A nanobody against the loops of an N-acetylmuramoyl-L-alanine amidase

How can a binder grip a surface where charged side chains alternate with small residues and exposed backbone? Polar groups must give up water to enter an interface and need new partners in return, while nonpolar groups need a close fit. This was the problem posed by a site made mostly of loops on an N-acetylmuramoyl-L-alanine amidase from a Gammaproteobacteria bacterium. All structures and binding effects described here were predicted by computation, and none was measured in a laboratory.

Target sequence: MRLGEVRFALVHHDACADTGFHYRITASGKTEACASESERVGRAHCIEIALEGDFSGRPPDDPQLKGLRALLLTLKQRYPRIAIGGHRQVRGEKTTCPGRRFPLRELLDWSRSGLLAERDAALEADVERQYRPPN

Starting nanobody: QVQLVESGGGLVQAGGTLKLSCAASGSTSSIKYMAWYRQAPGKQRELVASINSNGFTSYADSVKGRFTISKDNAENTLYLRMNSLKPEDTAVYYCKALVLDEDDRYAYWGQGTQVTVSS

Co-folded model of the target and the binder:
């Protein structure tokens, strides 16, 4: 099943139950490819990224956050219009993923520190549109 | 629509080897991703290893070099070969399969198999 045009990078903890992953960032900050970027492993149009660990009680260590940012910069060069988000920001999905203590606001602020500021509304709209469950 | 049955768990001494199996049945042609998770008492479930339909694999740092995930597509069976087992590997091990349909995702879980590693 093909992913389609890449529009999103979504961040998860790796125990997230309802998706596969294109990339996994190990606890030490190494990036492992888990699928081709052309393959759908979860949501259409979405690169699914997992971080090893449980972030309900504590944040990721700095090496892991560095690894995540390096991957996201690489994805931004490959897909200049890619929007970055966390799983809990997907409207219609009730989850705390990637975890209450994951520094999602700080990650999004970093991602908007230049090239992505004009896309934050499009990020939310695109994720909501693509992944709203049918009733 | 997918049933998963794990087997191969048990009691083993530290340094030992076990091979877990997870037999998938039902609507298995749509399985895109399979994984082994484990949960020790009082801890959250953690991803141990995963494999996708194209053969990409991933491992938790704590098991890398000791565990090997594989899948037999003809038998729809997922394996985890665990070498050099440590007491810290003691947990219930769960098989997961992810099925993708048009806009939907479905995760199926086995009931788990106990692995106990004695010192």
């Amino acid at each position: 099943m093909r992913l389609g045009e890449v529009r999103f990078a979504l961040v998860h903890h790796d125990a997230c139950a309802d998706t596969g992953f294109h990339y996994r960032i190990t606890a030490s900050g190494k990036t492992e490819a888990c699928a081709s970027e052309s393959e759908r492993v979860g949501r259409a149009h979405c690169i699914e990224i997992a971080l090893e660990g449980d972030f309900s009680g504590r944040p990721p260590d700095d090496p892991q956050l560095k690894g995540l940012r390096a991957l996201l910069l690489t994805l931004k060069q490959r897909y200049p219009r890619i929007a970055i988000g966390g799983h809990r920001q997907v409207r219609g999905e009730k989850t705390t993923c990637p975890g209450r203590r994951f520094p999602l606001r700080e990650l999004l602020d970093w991602s908007r520190s230049g090239l992505l500021a004009e896309r934050d509304a499009a990020l939310e709209a695109d994720v909501e549109r693509q992944y709203r469950p049918p009733n | 629509q997918v049933q998963l049955v794990e087997s191969g768990g048990g009691l083993v001494q530290a340094g030992g080897t076990l091979k877990l199996s997870c037999a998938a049945s039902g609507s298995t042609s749509s399985i895109k991703y399979m994984a082994w998770y484990r949960q020790a008492p009082g801890k959250q479930r953690e991803l141990v290893a995963s494999i996708n339909s194209n053969g990409f694999t991933s491992y938790a740092d704590s098991v890398k070099g000791r565990f090997t995930i594989s899948k037999d597509n003809a038998e729809n069976t997922l394996y985890l070969r665990m070498n050099s087992l440590k007491p810290e590997d003691t947990a219930v091990y769960y098989c997961k399969a992810l099925v993708l349909d048009e806009d939907d995702r479905y995760a199926y879980w086995g009931q788990g198999t106990q692995v106990t590693v004695s010192s």

Residues are numbered sequentially along each chain, without an antibody numbering scheme. Each candidate was made from, and compared with, the best design up to that point, called the parent sequence.

The first candidate carried Ala107Glu in CDR3, which was predicted to be strongly deleterious. The alanine had only grazed target Ala17, and with glutamate the complex could not be modelled reliably. A carboxylate here may have been costly to strip of water, or repelled by nearby target Asp18.

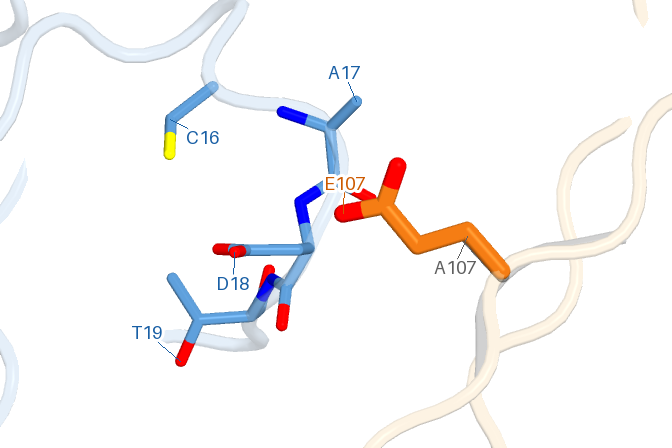
Ala107Glu laid onto the parent's pose near target Ala17 and Asp18, with the old side chain gray, the new one orange and target residues blue. Here and below, any dashes link polar atoms that lie close in one sampled model; the text counts only contacts that most of the models share.

With Phe56Trp in CDR2 and Ala107Asp together, the modelled interface deteriorated sharply. Phe56 had rested against target Ala33, Cys34 and Ala35, but no dependable arrangement emerged for the candidate. The larger indole might have fitted poorly, although another acid at position 107 could have been enough to explain the loss.

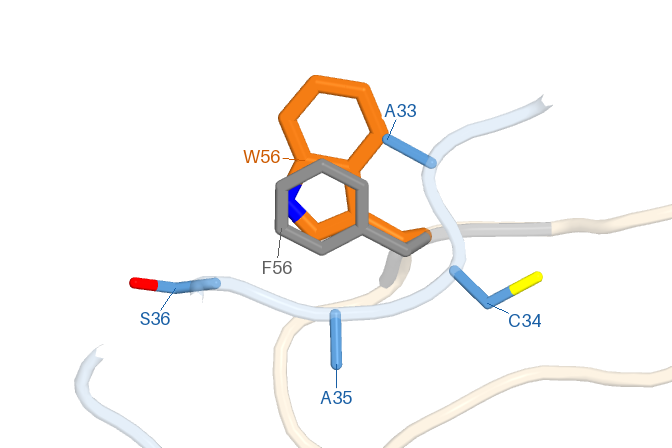
Phe56Trp laid onto the parent's pose beside target Ala33, Cys34 and Ala35.

The CDR2 pair Ser53His and Phe56Tyr was computed to be favorable. Ser53 had hardly reached target Glu39, whereas the longer histidine lay against it and formed a hydrogen bond. Tyr56 kept the ring's contacts with target Ala33 through Ala35, and binder Asp61 gained a hydrogen bond to the backbone of target Ser28. An imidazole donor suits a carboxylate, but the credit could not be divided between the substitutions. Both entered the parent sequence.

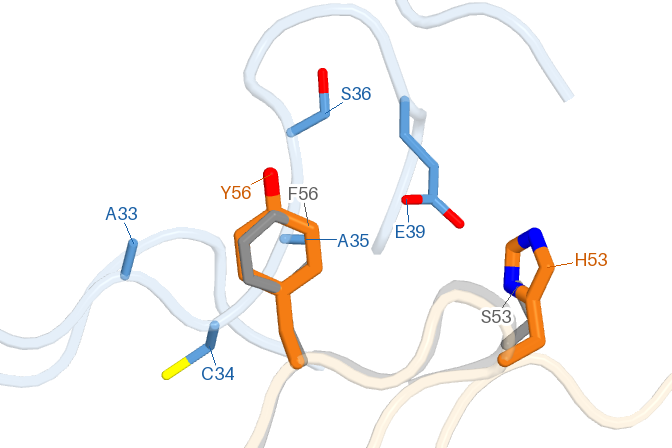
Ser53His and Phe56Tyr with target Ala33, Cys34, Ala35 and Glu39.

Combining the reversion Tyr56Phe with Leu98Val in CDR3 was predicted to be harmful. Phenylalanine touched the same target residues as tyrosine, and valine, like leucine, met target Thr19. Binder Asn52 even gained a hydrogen bond to target Glu39, so the contacts did not explain the decline. Either the missing hydroxyl or the shorter aliphatic chain could have mattered.

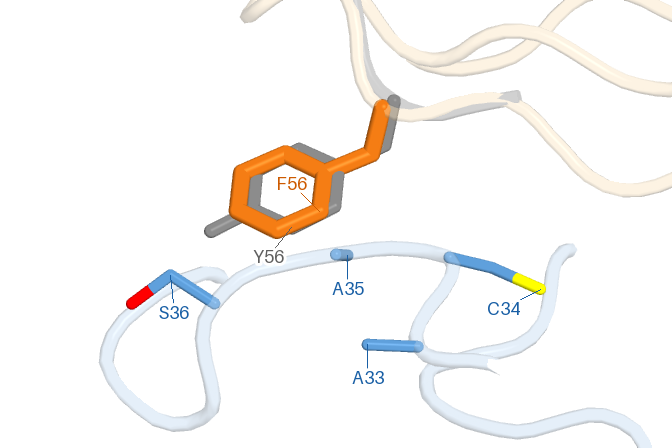
Tyr56Phe beside target Ala33, Cys34 and Ala35.

At the same positions, Tyr56Asp with Leu98Tyr was computed to be highly unfavorable, leaving the binder's placement uncertain. One substitution put a charge where a ring had covered small, largely nonpolar target residues. The other put a bulky ring where leucine had met target Thr19. Either might have disrupted the fit.

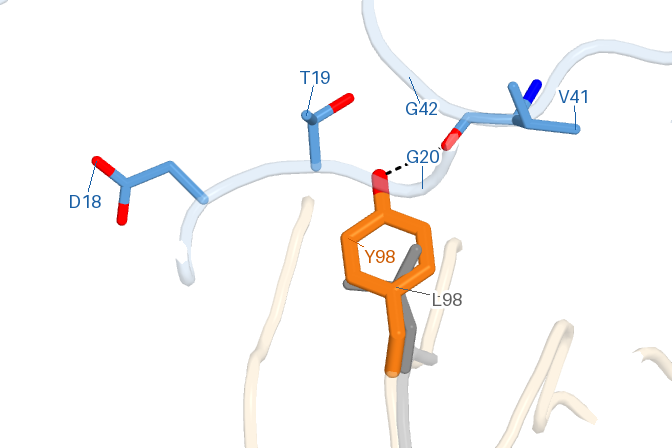
Leu98Tyr among target Asp18, Thr19, Gly20 and Val41.

The modelled interface deteriorated when Tyr59Asn in CDR2 was paired with Glu102Lys in CDR3. Both positions kept their backbone hydrogen bonds, to target Arg24 and Arg40 respectively. A lysine near Arg40 could have been electrostatically unwelcome, but the unchanged contacts offered no direct explanation, and neither substitution was tested alone.

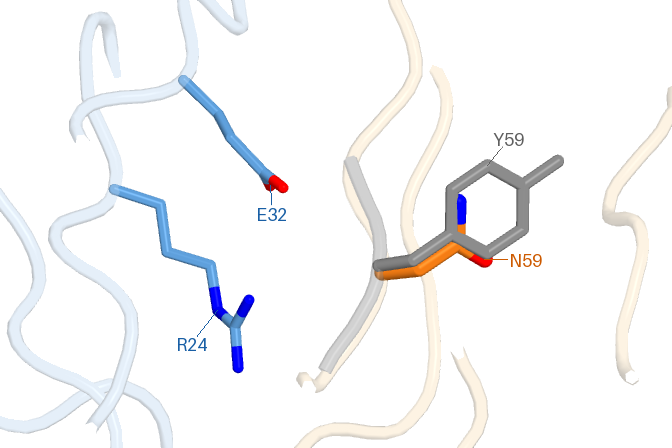
Tyr59Asn with target Arg24 and Glu32.

Leu100Met, in CDR3, was predicted to be severely deleterious. Leucine had nestled against target Met1, Arg40 and Val41, while the methionine candidate yielded no trustworthy complex. Both side chains are hydrophobic and similar in size, which suggested that leucine's branched shape mattered.

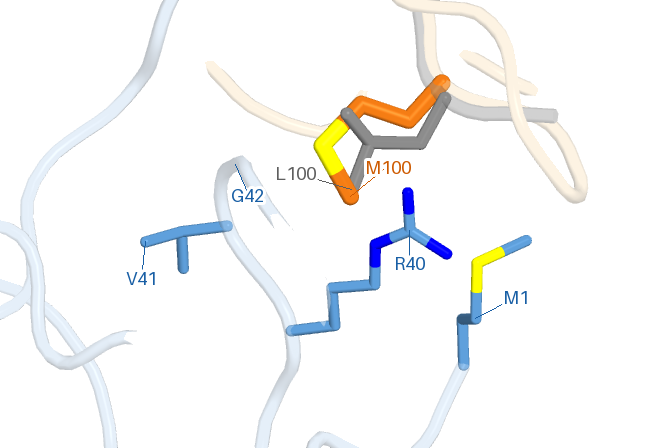
Leu100Met beside target Met1, Arg40 and Val41.

Thr57Met in CDR2 together with Leu100Ser was also computed to be very unfavorable. Thr57 had only brushed target Ala33, and the candidate could not be positioned with confidence. Serine would offer little of the nonpolar surface that leucine had presented to target Arg40 and Val41. That made it a plausible cause, though a contribution from Met57 could not be excluded.

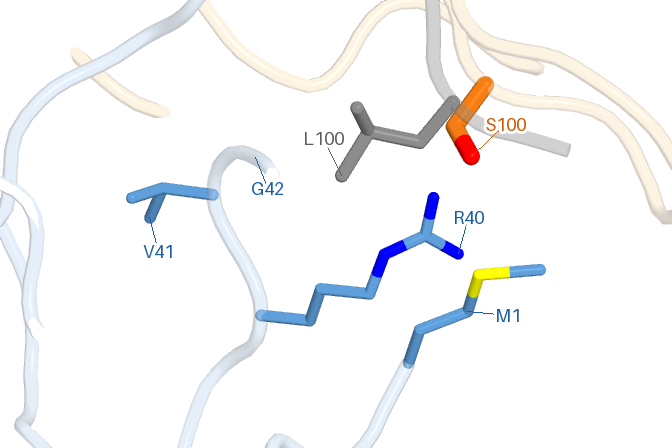
Leu100Ser laid onto the parent's pose near target Met1, Arg40 and Val41.

With Tyr33Gln in CDR1, the modelled interface improved greatly. The tyrosine had lain against target Gly20, which glutamine scarcely touched. Elsewhere, binder Tyr37 gained contact with target Ala17, and binder Lys96 lost its hydrogen bond to the backbone of target Thr19. These changes did not readily account for so large a gain. Perhaps removing a rigid ring let this target loop settle better against the nanobody. Gln33 was carried into the parent sequence.

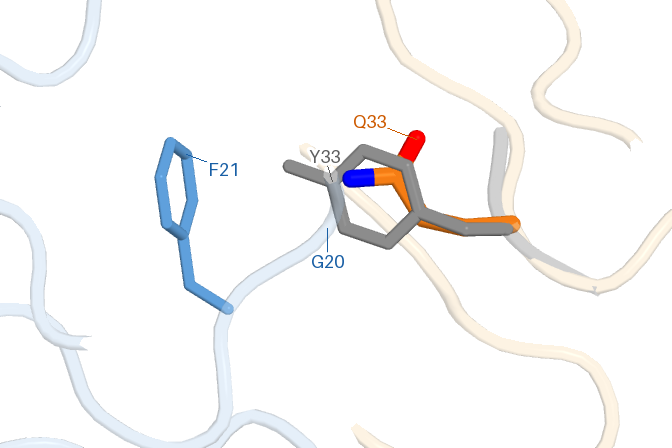
Tyr33Gln next to target Gly20 and Phe21.

Ala107Val was predicted to be neutral. Valine pressed against target Asp18, which alanine had merely skimmed. Binder Tyr37 and Asn52 gained hydrogen bonds, to the target's Asp14 backbone and Glu39 respectively, while binder His53 lost some contact with Glu39. Since this position accepted a modest increase in bulk, charge or length seemed the likelier trouble with glutamate. The parent sequence kept alanine.

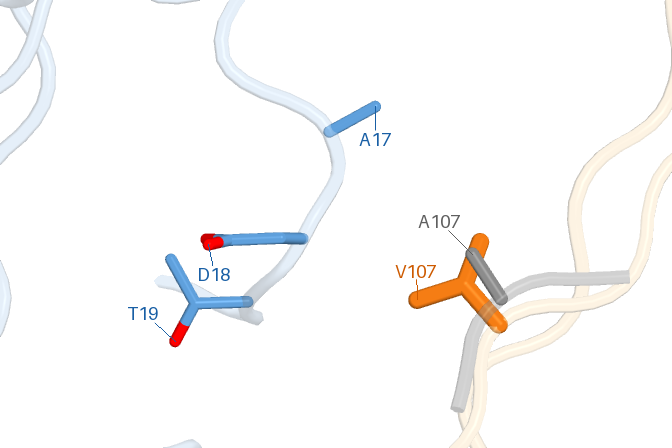
Ala107Val near target Ala17, Asp18 and Thr19.

The CDR2 substitution Asn52Tyr was predicted to be harmless but brought no advantage. Asparagine had hydrogen-bonded to the backbone of target Cys34. Tyrosine instead lay against target Gly20 and Cys34 and bonded to the backbone of Phe21. Binder Lys32 gained a salt bridge with target Glu39, while binder His53 and Asn54 lost their hydrogen bonds to it. The gains and losses apparently cancelled, and Asn52 stayed.

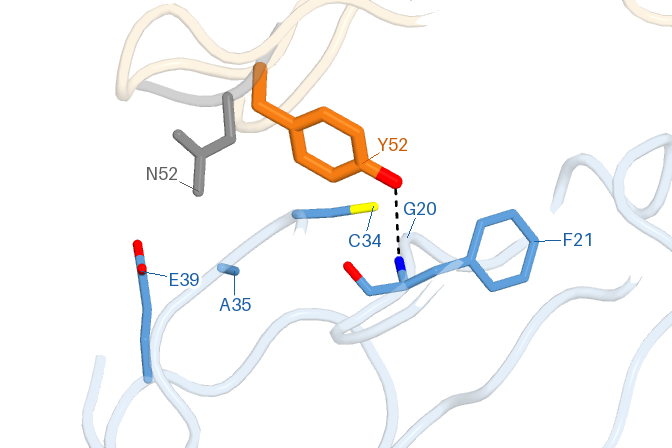
Asn52Tyr among target Gly20, Phe21, Cys34 and Glu39.

For Leu100Gln, the modelled interface deteriorated drastically, and no credible binding geometry was found. Glutamine brought a polar amide to the place where leucine had covered target Arg40 and Val41. Taken with methionine and serine, this suggested that the position needed both nonpolar character and a particular shape.

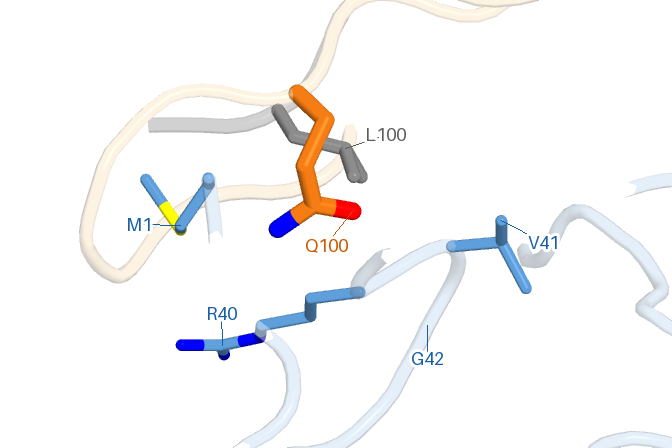
Leu100Gln beside target Met1, Arg40 and Val41.

Glu102Gly was computed to be neither favorable nor unfavorable, and it was not kept. Glycine preserved the backbone hydrogen bond to target Arg40, an interaction that requires no side chain. Binder Asp101 and Asp104 lost their backbone bonds to that arginine, possibly because the loop was looser, while binder Asn52 gained a hydrogen bond to target Glu39. The acid at position 102 thus appeared dispensable.

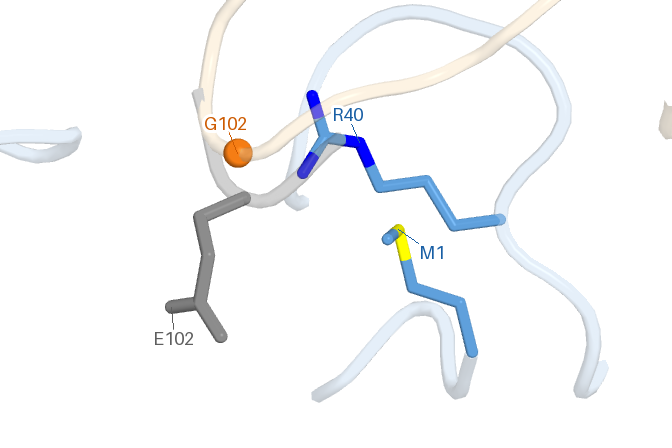
Glu102Gly with target Met1 and Arg40.

The effect of Tyr59Gln was predicted to be neutral, so the parent sequence was unchanged. Glutamine made the same backbone hydrogen bond to target Arg24 as tyrosine had. The ring seemed to contribute little, which hinted, without proving it, that Lys102 had been the problem in the earlier pairing with Asn59.

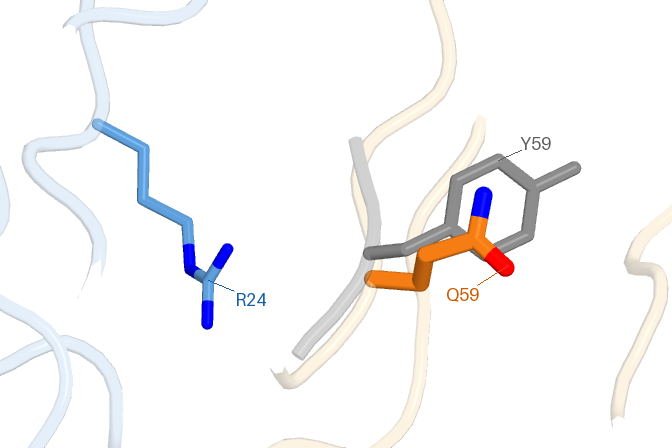
Tyr59Gln beside target Arg24.

Lys32Phe, in CDR1, was predicted to be beneficial. Lysine had made only glancing contact with target Met1, whereas phenylalanine settled against target Gly20 and Val41. Glycine leaves room for a ring to approach the backbone and valine offers a hydrophobic partner, so better burial of nonpolar surface was a reasonable explanation. Binder Tyr37 also gained a hydrogen bond to the backbone of target Ala15, although the salt bridge between binder Lys64 and target Glu32 was lost. Phe32 was retained.

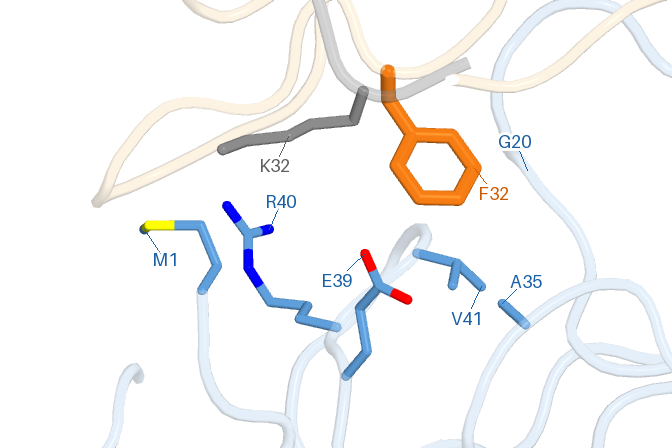
Lys32Phe with target Met1, Gly20, Arg40 and Val41.

This candidate was the best overall, combining Lys32Phe, Tyr33Gln, Ser53His and Phe56Tyr. Its interface was modelled with confidence and was predicted to be far better than that of the starting nanobody.

Final nanobody: QVQLVESGGGLVQAGGTLKLSCAASGSTSSIFQMAWYRQAPGKQRELVASINHNGYTSYADSVKGRFTISKDNAENTLYLRMNSLKPEDTAVYYCKALVLDEDDRYAYWGQGTQVTVSS

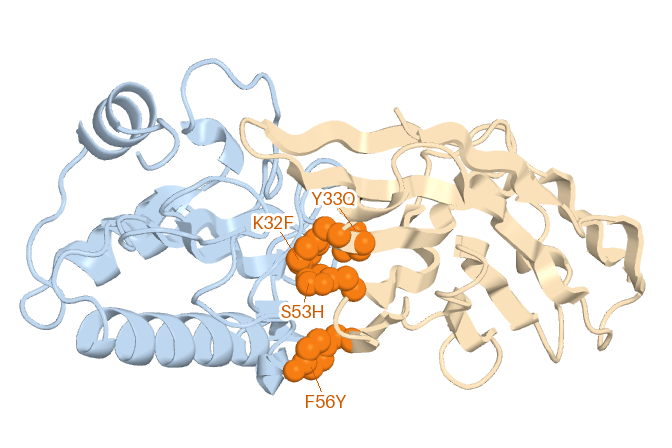
The whole final complex, with the target pale blue, the binder pale orange and the side chains that differ from the start as orange spheres.

For this target, the predictions favored well-fitted nonpolar side chains bordered by hydrogen bonds. Leucine at binder position 100, against target Arg40 and Val41, tolerated none of the replacements tried, and phenylalanine at 32 added cover over target Gly20 and Val41. Position 33 did much better with glutamine than with tyrosine. Tyr56 over target Ala33 and Cys34, Leu98 against target Thr19, and His53 as a partner for target Glu39 belonged to the preferred combination, though their individual contributions were never isolated.

Several unaltered binder residues also carried the modelled interface. Asn54 bonded to target Glu39, Lys96 to the backbone of target Ala17, and Arg105 formed salt bridges with target Asp18 and Glu93, while framework Tyr37, Leu47 and Trp109 met the target loop from Asp14 to Ala17. Positions 59 and 102 bonded through their backbones and accepted glutamine and glycine respectively, and position 52 accepted asparagine or tyrosine. The predictions favored a small, uncharged residue at 107, and argued against an acid there or any loss of leucine's shape at 100. Less firmly, because they were tested only in pairs, they discouraged tryptophan or aspartate at 56, valine or tyrosine at 98, and lysine at 102.